# Fitting a minibinder to a PSMD12/CSN4-like domain

How do you cover a hydrophobic surface that is bordered by charges of both signs? Nonpolar side chains have to fit together without stranding a charged group away from water. That is the problem at this largely helical site on a PSMD12/CSN4-like N-terminal domain-containing protein from Rhabditida.

Target sequence: MDVDYESQVDEAIPKANAIAAKGDVAGALDSLANLEKLSRLGSDMKSNTRIVQHMVKLCFEGKKWDLLNDTILTLSKKRLIIKMAIAKMVRDACEMVEKMPNEELKMKLVDTLRTVTAGKVSAVARFFFLLYT

Starting 64-residue minibinder: NEDEEIIKEALSLLKSMRAIVKKRNNRIALALFDVMVAAFVFLLEDDEEDEEEEEEEEEEEEED

Predicted starting complex, target first:
């Protein structure tokens, strides 16, 4: 059984890029969806992180703002999420906020990121964090 | 317990930086700072004790 998905990710990314270049960002995400699931369920942190980061990047570069926000929310709610992938996705998205062309788009992505991070920490850790900040 | 002291010191430093950002009254920058801190805590959090929400899946009854 092959539990190392890096080779498959290497092959899938150019195919997804080609689909996105035709303007079909949603189709590009669909082309990565199965591999994202397999790598996540197989606990392949490196491969899953690469796929997650690339899916978000495709949405941003294609200027599909609604899809960007939906993808971030969807990926953060998957079963057996890989913490490294979510943390890197959030960091990448924060950089995207600063590059966005207007404040309304920035605020929507910020709201998405607040939603994602609010659901990721235990109530005890979040309470402790808020006491210090 | 050494790990706890390190995390506590890191949170204290982040609190000081947050106060600086807040003084600038930059709403987006403050929100991004809070998001980054939450992501950092999430990455470092132990999985074993942190599940507050339990999704107890009750078995669905099947008709006879």
């Amino acid at each position: 059984m092959d539990v190392d998905y890096e080779s498959q990710v290497d092959e899938a990314i150019p195919k997804a890029n080609a689909i996105a270049a035709k303007g079909d960002v949603a189709g590009a995400l669909d082309s990565l969806a199965n591999l994202e699931k397999l790598s996540r369920l197989g606990s392949d942190m490196k491969s899953n992180t690469r796929i997650v980061q690339h899916m978000v990047k495709l949405c941003f570069e294609g200027k599909k703002w609604d899809l960007l926000n939906d993808t971030i929310l969807t990926l953060s709610k998957k079963r057996l999420i890989i913490k490294m992938a979510i943390a890197k996705m959030v960091r990448d998205a924060c950089e995207m906020v600063e590059k966005m062309p207007n404040e309304e788009l920035k605020m929507k992505l910020v709201d998405t990121l607040r939603t994602v991070t609010a659901g990721k920490v235990s109530a005890v850790a979040r309470f402790f964090f808020l006491l210090y900040t | 317990n050494e790990d706890e002291e390190i995390i506590k010191e890191a949170l204290s430093l982040l609190k000081s930086m947050r106060a600086i950002v807040k003084k600038r009254n930059n709403r987006i920058a403050l929100a991004l700072f809070d998001v980054m801190v939450a992501a950092f805590v999430f990455l470092l959090e132990d999985d074993e004790e942190d599940e507050e929400e339990e999704e107890e899946e009750e078995e669905e009854e099947e008709e006879d």

All structures and binding outcomes here are computed predictions, not measurements.

At the start, the binder's second helix makes most of the contact, laying L32, V35, M36 and A39 across a surface that includes target V90, C94, V97 and L113. Each mutant is made from the current lead and compared with it. Residues marked "target" belong to the target, and all others to the binder.

## M36L/F42T

The binding outlook for M36L/F42T is likely neutral. L36 takes over methionine's place against target R91 and C94. F42 rests against target K83, I86, K120 and V121, whereas threonine only grazes the lysines. The binder also shifts, bringing helix 1 onto target M45 and M84, which may offset that loss. The starting design remains the lead.

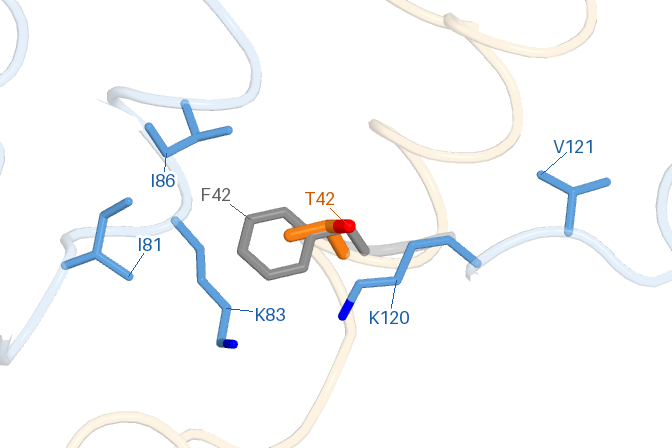
F42T with the old side chain in gray, the new one in orange, and target I81, K83, I86, K120 and V121 in blue. Dashes in these pictures mark polar contacts in a single prediction; a bond that most other predictions lack is treated as absent in the text.

## A19R/V21R/M36L/D46Q

As for A19R/V21R/M36L/D46Q, the binder is predicted to bind far better. Neither A19 nor V21 has a steady partner, but R19 forms a salt bridge with target E98 and R21 hydrogen-bonds to the backbone of target T133. Positions 36 and 46 keep similar contacts, and helix 1 again settles onto target M45 and M84.

The long reach of the arginines plausibly drives the gain, though no mutation is isolated. All four carry forward in the new lead.

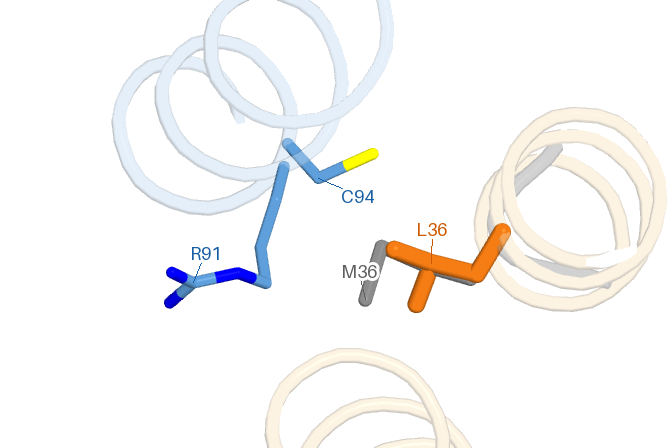
M36L beside target R91 and C94.

## E5K

In the E5K mutant, predicted recognition of the target is poorer. Both side chains lie against target M45, but lysine puts a positive charge near target K46, so repulsion is a reasonable explanation. The lead keeps E5.

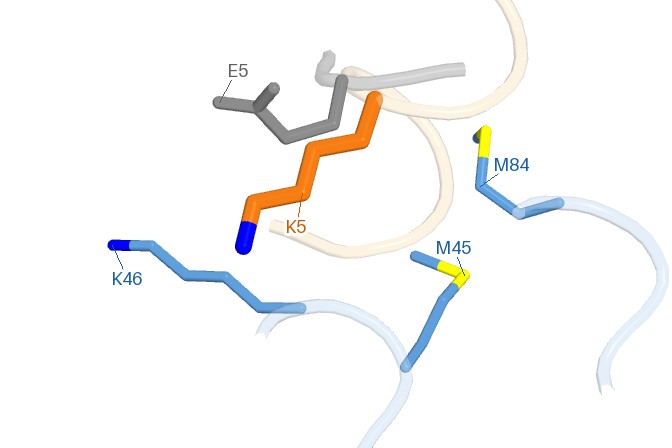
E5K with target M45, K46 and M84.

## E53K

The E53K mutant's modelled engagement with the target remains steady. Neither glutamate nor lysine finds a lasting partner from this loop position, which probably explains why reversing the charge matters little. The mutation is not retained.

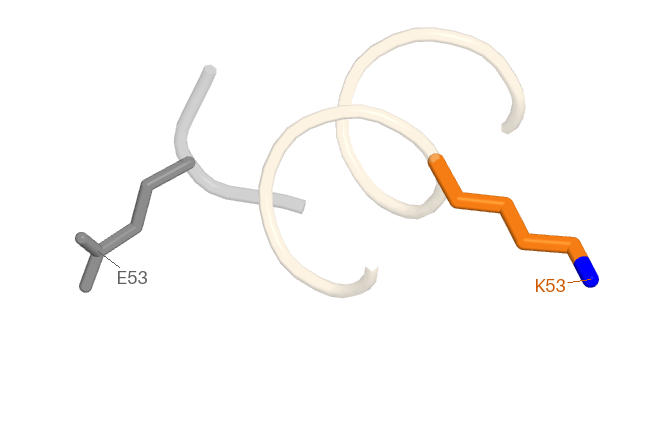
E53K, with the old binder laid onto the new pose and no target residue near enough to draw.

## E5D/D34E/V37A/F42Y

With E5D/D34E/V37A/F42Y, predicted affinity falls far below that of the current lead. The mutant cannot be placed reliably, so only the old contacts offer clues. E5 meets target M45, D34 pairs with target R114, V37 covers target F129 and L130, and F42 sits against target K83, I86 and K120. Shrinking V37 or burying a hydroxyl at 42 could be costly, but the effects cannot be separated. None is kept.

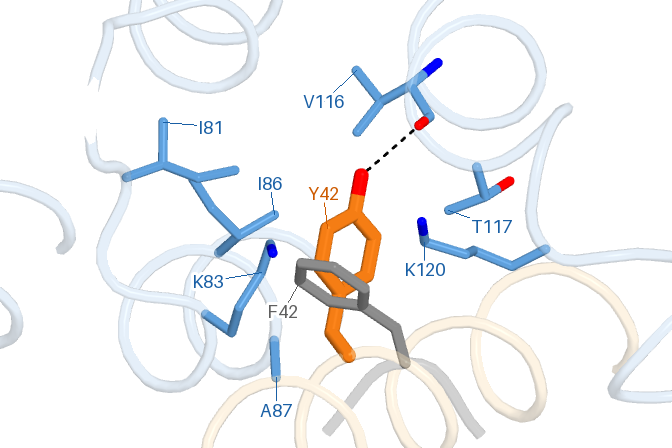
F42Y among target I81, K83, I86, T117 and K120.

## F40M

The computed binding outlook for F40M is positive. Methionine preserves phenylalanine's contact with target F129. Nearby, L14 now reaches target F129, R18 meets target T133, and R21 hydrogen-bonds to the backbone of target L130, although D34 loses its salt bridge to target R114. A flexible side chain may let helix 1 settle closer to the target's C-terminal end. This becomes the current lead.

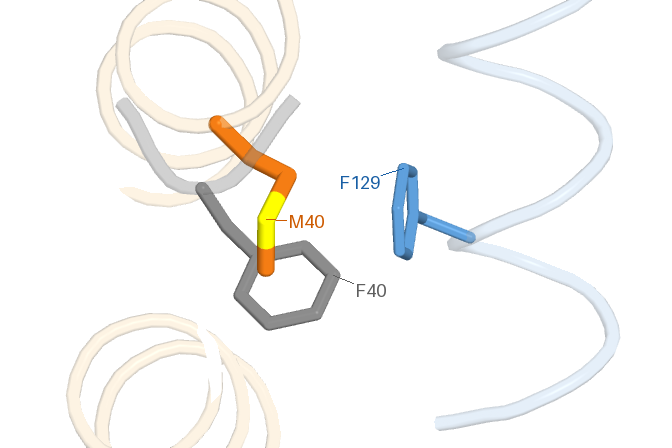
F40M next to target F129.

## L13I/A38N/F42W/Q46P

As for L13I/A38N/F42W/Q46P, the binder is expected to bind far worse. I13 largely gives up leucine's contact with target R91. A38 fits against target T117, K120 and V121, while N38 keeps only the threonine and hydrogen-bonds to target R126. W42 adds contact with target V121 and a backbone hydrogen bond to target K83, which P46, like glutamine, merely brushes.

The added contacts do not explain the drop. Crowding at 38 or 42, or proline straining the helix end, might. The lead is unchanged.

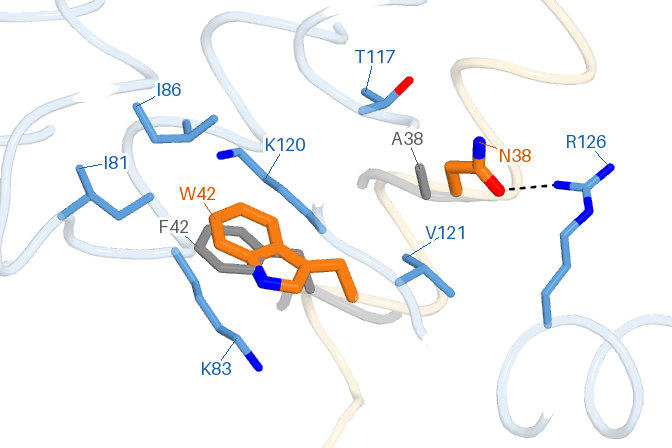
F42W and A38N with target K83, I86, T117, K120, V121 and R126.

## F42M/E59G

In the F42M/E59G mutant, modelled recognition is better. M42 retains contact with target I86 and K120 but gives up the ring's contacts with target I81 and K83. Position 59 has no steady partner either way. The contacts offer no clear reason for the gain, though methionine may fit this spot with less strain. Both mutations enter the lead.

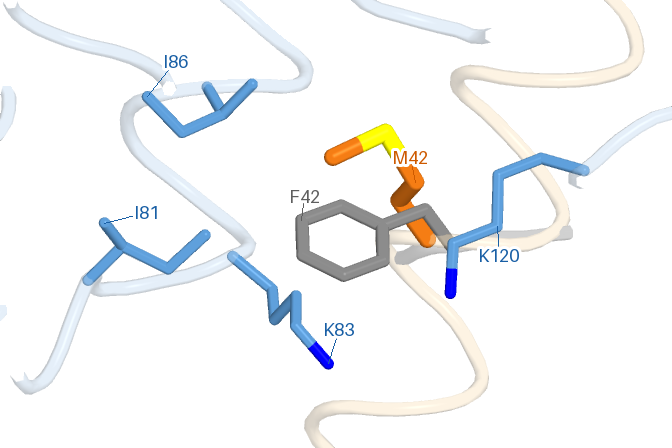
F42M with target I81, K83, I86 and K120.

## R19F/I28E/E51K/E53K

The R19F/I28E/E51K/E53K mutant's predicted engagement fades sharply. F19 cannot replace arginine's salt bridge to target E98. I28 lies against target K106 and M107, whereas E28 meets target V97 and brings its negative charge near target E103. In the loop, K51 stays free and K53 contacts target L80. Since E53K alone is neutral in an earlier lead, positions 19 and 28 are the likelier culprits. The set is dropped.

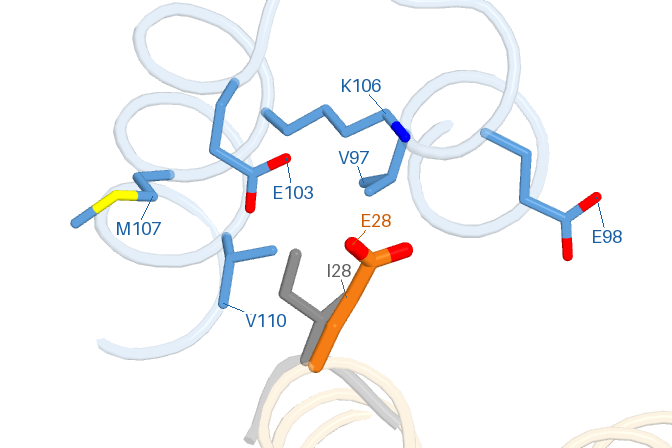
I28E among target V97, E103, K106 and M107.

## L13D/L36N/A38L/E53Y

With L13D/L36N/A38L/E53Y, computed affinity decreases greatly, and no dependable bound arrangement emerges. In the lead, L13 contacts target R91, L36 contacts target R91 and C94, A38 tucks against target T117 and K120, and E53 skims target R79. Making both leucines polar probably sacrifices hydrophobic packing, and leucine may be too large at 38. The lead stands.

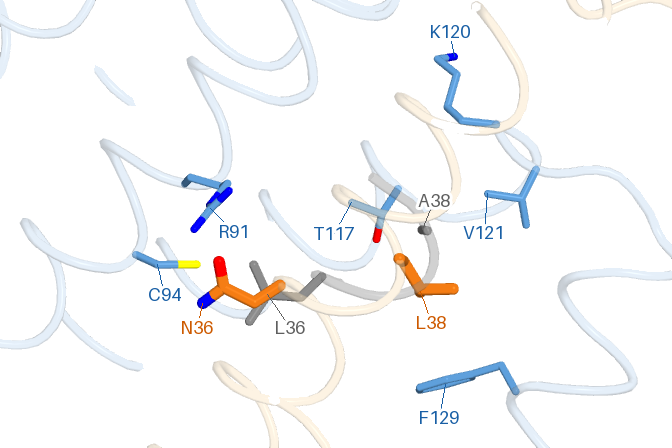
A38L and L36N with target R91, C94, T117 and K120.

## K23E/D34K/V35T/E45T

The predicted outlook for K23E/D34K/V35T/E45T is strongly negative, and the binder's placement is uncertain. The lead has salt bridges from K23 to target E98, D34 to target R126, and E45 to target K83 and K120. These mutations reverse or remove each of those binder charges, while V35T puts a hydroxyl where valine meets target C94 and L113. Any could contribute, and none carries forward.

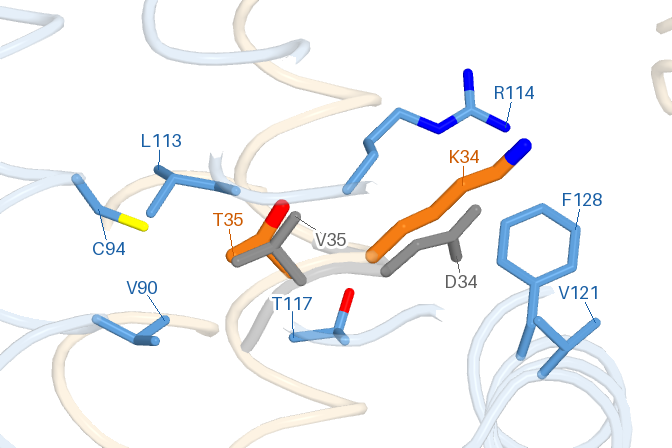
V35T and D34K with target V90, C94, L113, R114 and T117.

## L13F

As for L13F, the binder ends up with far weaker predicted binding. Leucine contacts target R91, and phenylalanine extends to target A87 and K88 as well. Meanwhile, L43 loses target A87 and R21 loses its hydrogen bond to target T133. The ring seems to win its contacts by disturbing the fit elsewhere, so L13 stays.

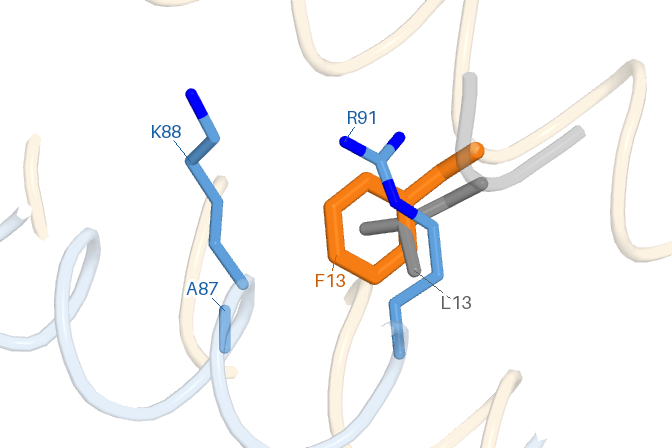
L13F against target A87, K88 and R91.

## L14E

In the L14E mutant, computed recognition is much poorer. Leucine lies against target F129, while glutamate contacts target Y132 instead. The likely cost is taking a hydrophobic partner from target F129 and putting a carboxylate, which prefers water, beside an aromatic patch. The lead keeps L14.

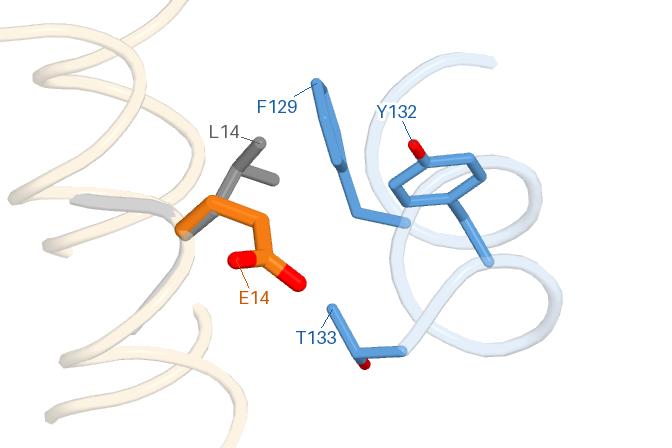
L14E near target F129, Y132 and T133.

## L14W/R18K/R21L/E45Q

The L14W/R18K/R21L/E45Q mutant's expected engagement fades badly, leaving no trustworthy model of the complex. Leucine cannot reproduce R21's hydrogen bonds to target L130 and T133, and glutamine lacks the charge that pairs E45 with target K83 and K120. Tryptophan may also crowd L14's place on target F129, and lysine may alter R18's fit against target T133. Their shares are unknown, and all are discarded.

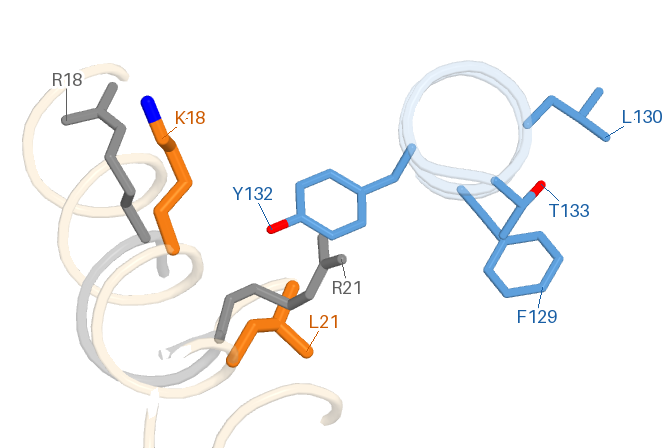
R21L and R18K with target F129, L130, Y132 and T133.

## A31L

With A31L, predicted affinity roughly matches the current lead. Alanine hardly reaches target V110 and R114, while leucine rests against both. There appears to be room here, but filling it brings no clear benefit, so A31 remains.

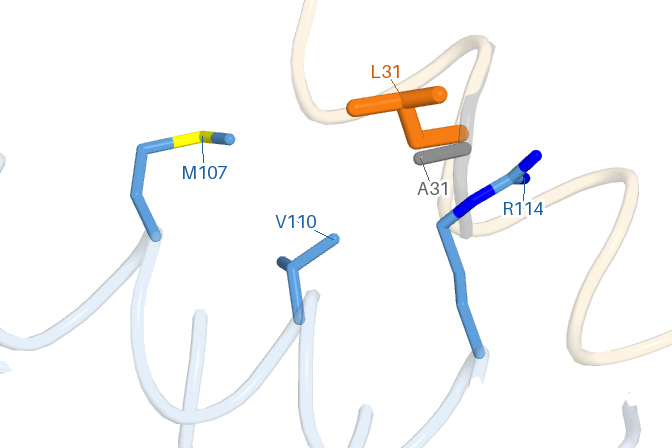
A31L beside target M107, V110 and R114.

## L14E/A38D

The modelled binding outlook for L14E/A38D is strongly negative. E14 loses target F129 and finds no steady replacement. D38 keeps alanine's contact with target T117, loses target K120 and forms a salt bridge to target R126, while R21 lets go of target L130. L14E is very damaging alone, so all we learn about A38D is that its salt bridge does not rescue the pair. Neither is kept.

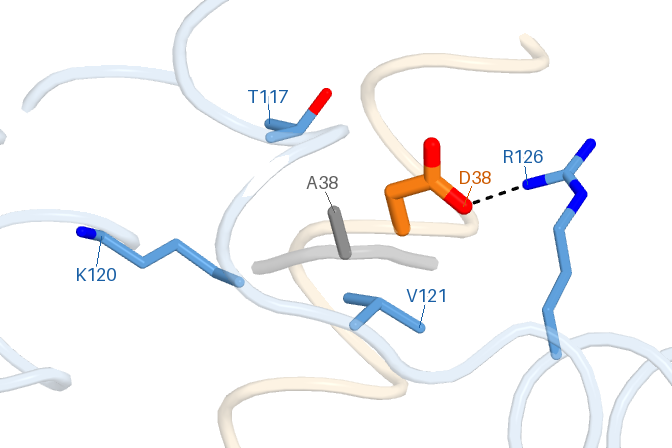
A38D with target T117, K120, V121 and R126.

## Q46E/E49D

As for Q46E/E49D, the binder is predicted to bind about as well as before. Q46 leans on target K83, whereas E46 only grazes it, and D49 loses glutamate's faint contact with the same lysine. No salt bridge results, and these peripheral positions probably contribute little. The lead is unchanged.

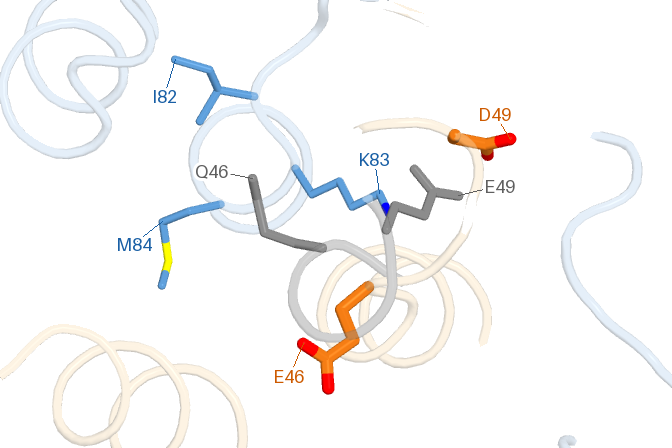
Q46E and E49D near target I82, K83 and M84.

## The final design and what this target wants

The best design overall is A19R/V21R/M36L/F40M/F42M/D46Q/E59G. It is predicted to bind far better than the start, with a confidently modelled interface.

Final sequence: NEDEEIIKEALSLLKSMRRIRKKRNNRIALALFDVLVAAMVMLLEQDEEDEEEEEEEEGEEEED

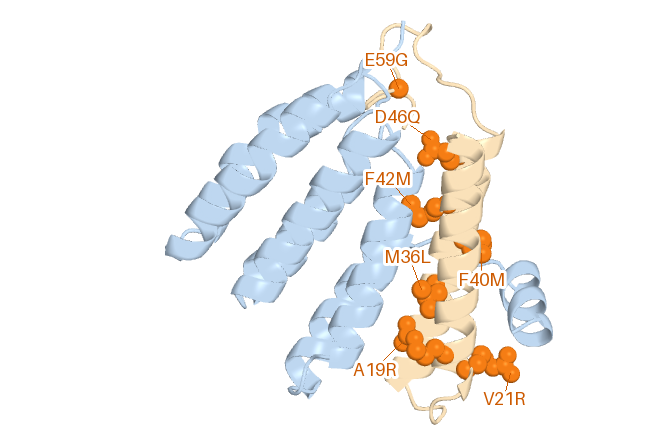
The final complex, with the target in pale blue, the binder in pale orange, and side chains that differ from the start as orange spheres.

The predictions favor a hydrophobic face on helix 2, with I28, L32, V35, L36, A39 and L43 running from target M107 past target C94 to target M84. Methionine is preferred to phenylalanine at 40 and seems to suit 42. Alanine is the safest choice at 38, although its replacements all come with other mutations. On helix 1, leucine is favored at 13 against target R91, and at 14, where it joins M17, F33, V37 and M40 around target F129.

Around that core, the favored designs offer complementary polar groups: R19 and K23 for target E98, D34 for target R126, E45 for target K83 and K120, and R21 as a hydrogen-bond donor to the target's C-terminal end. The support for these comes from combined mutations.

The predictions argue against an aromatic ring at 13, a negative charge at 14, and like charges facing target K46 or, less certainly, target E103. Extra contact alone is a poor guide, since a larger side chain leaves predicted binding unchanged at 31 and greatly weakens it at 13.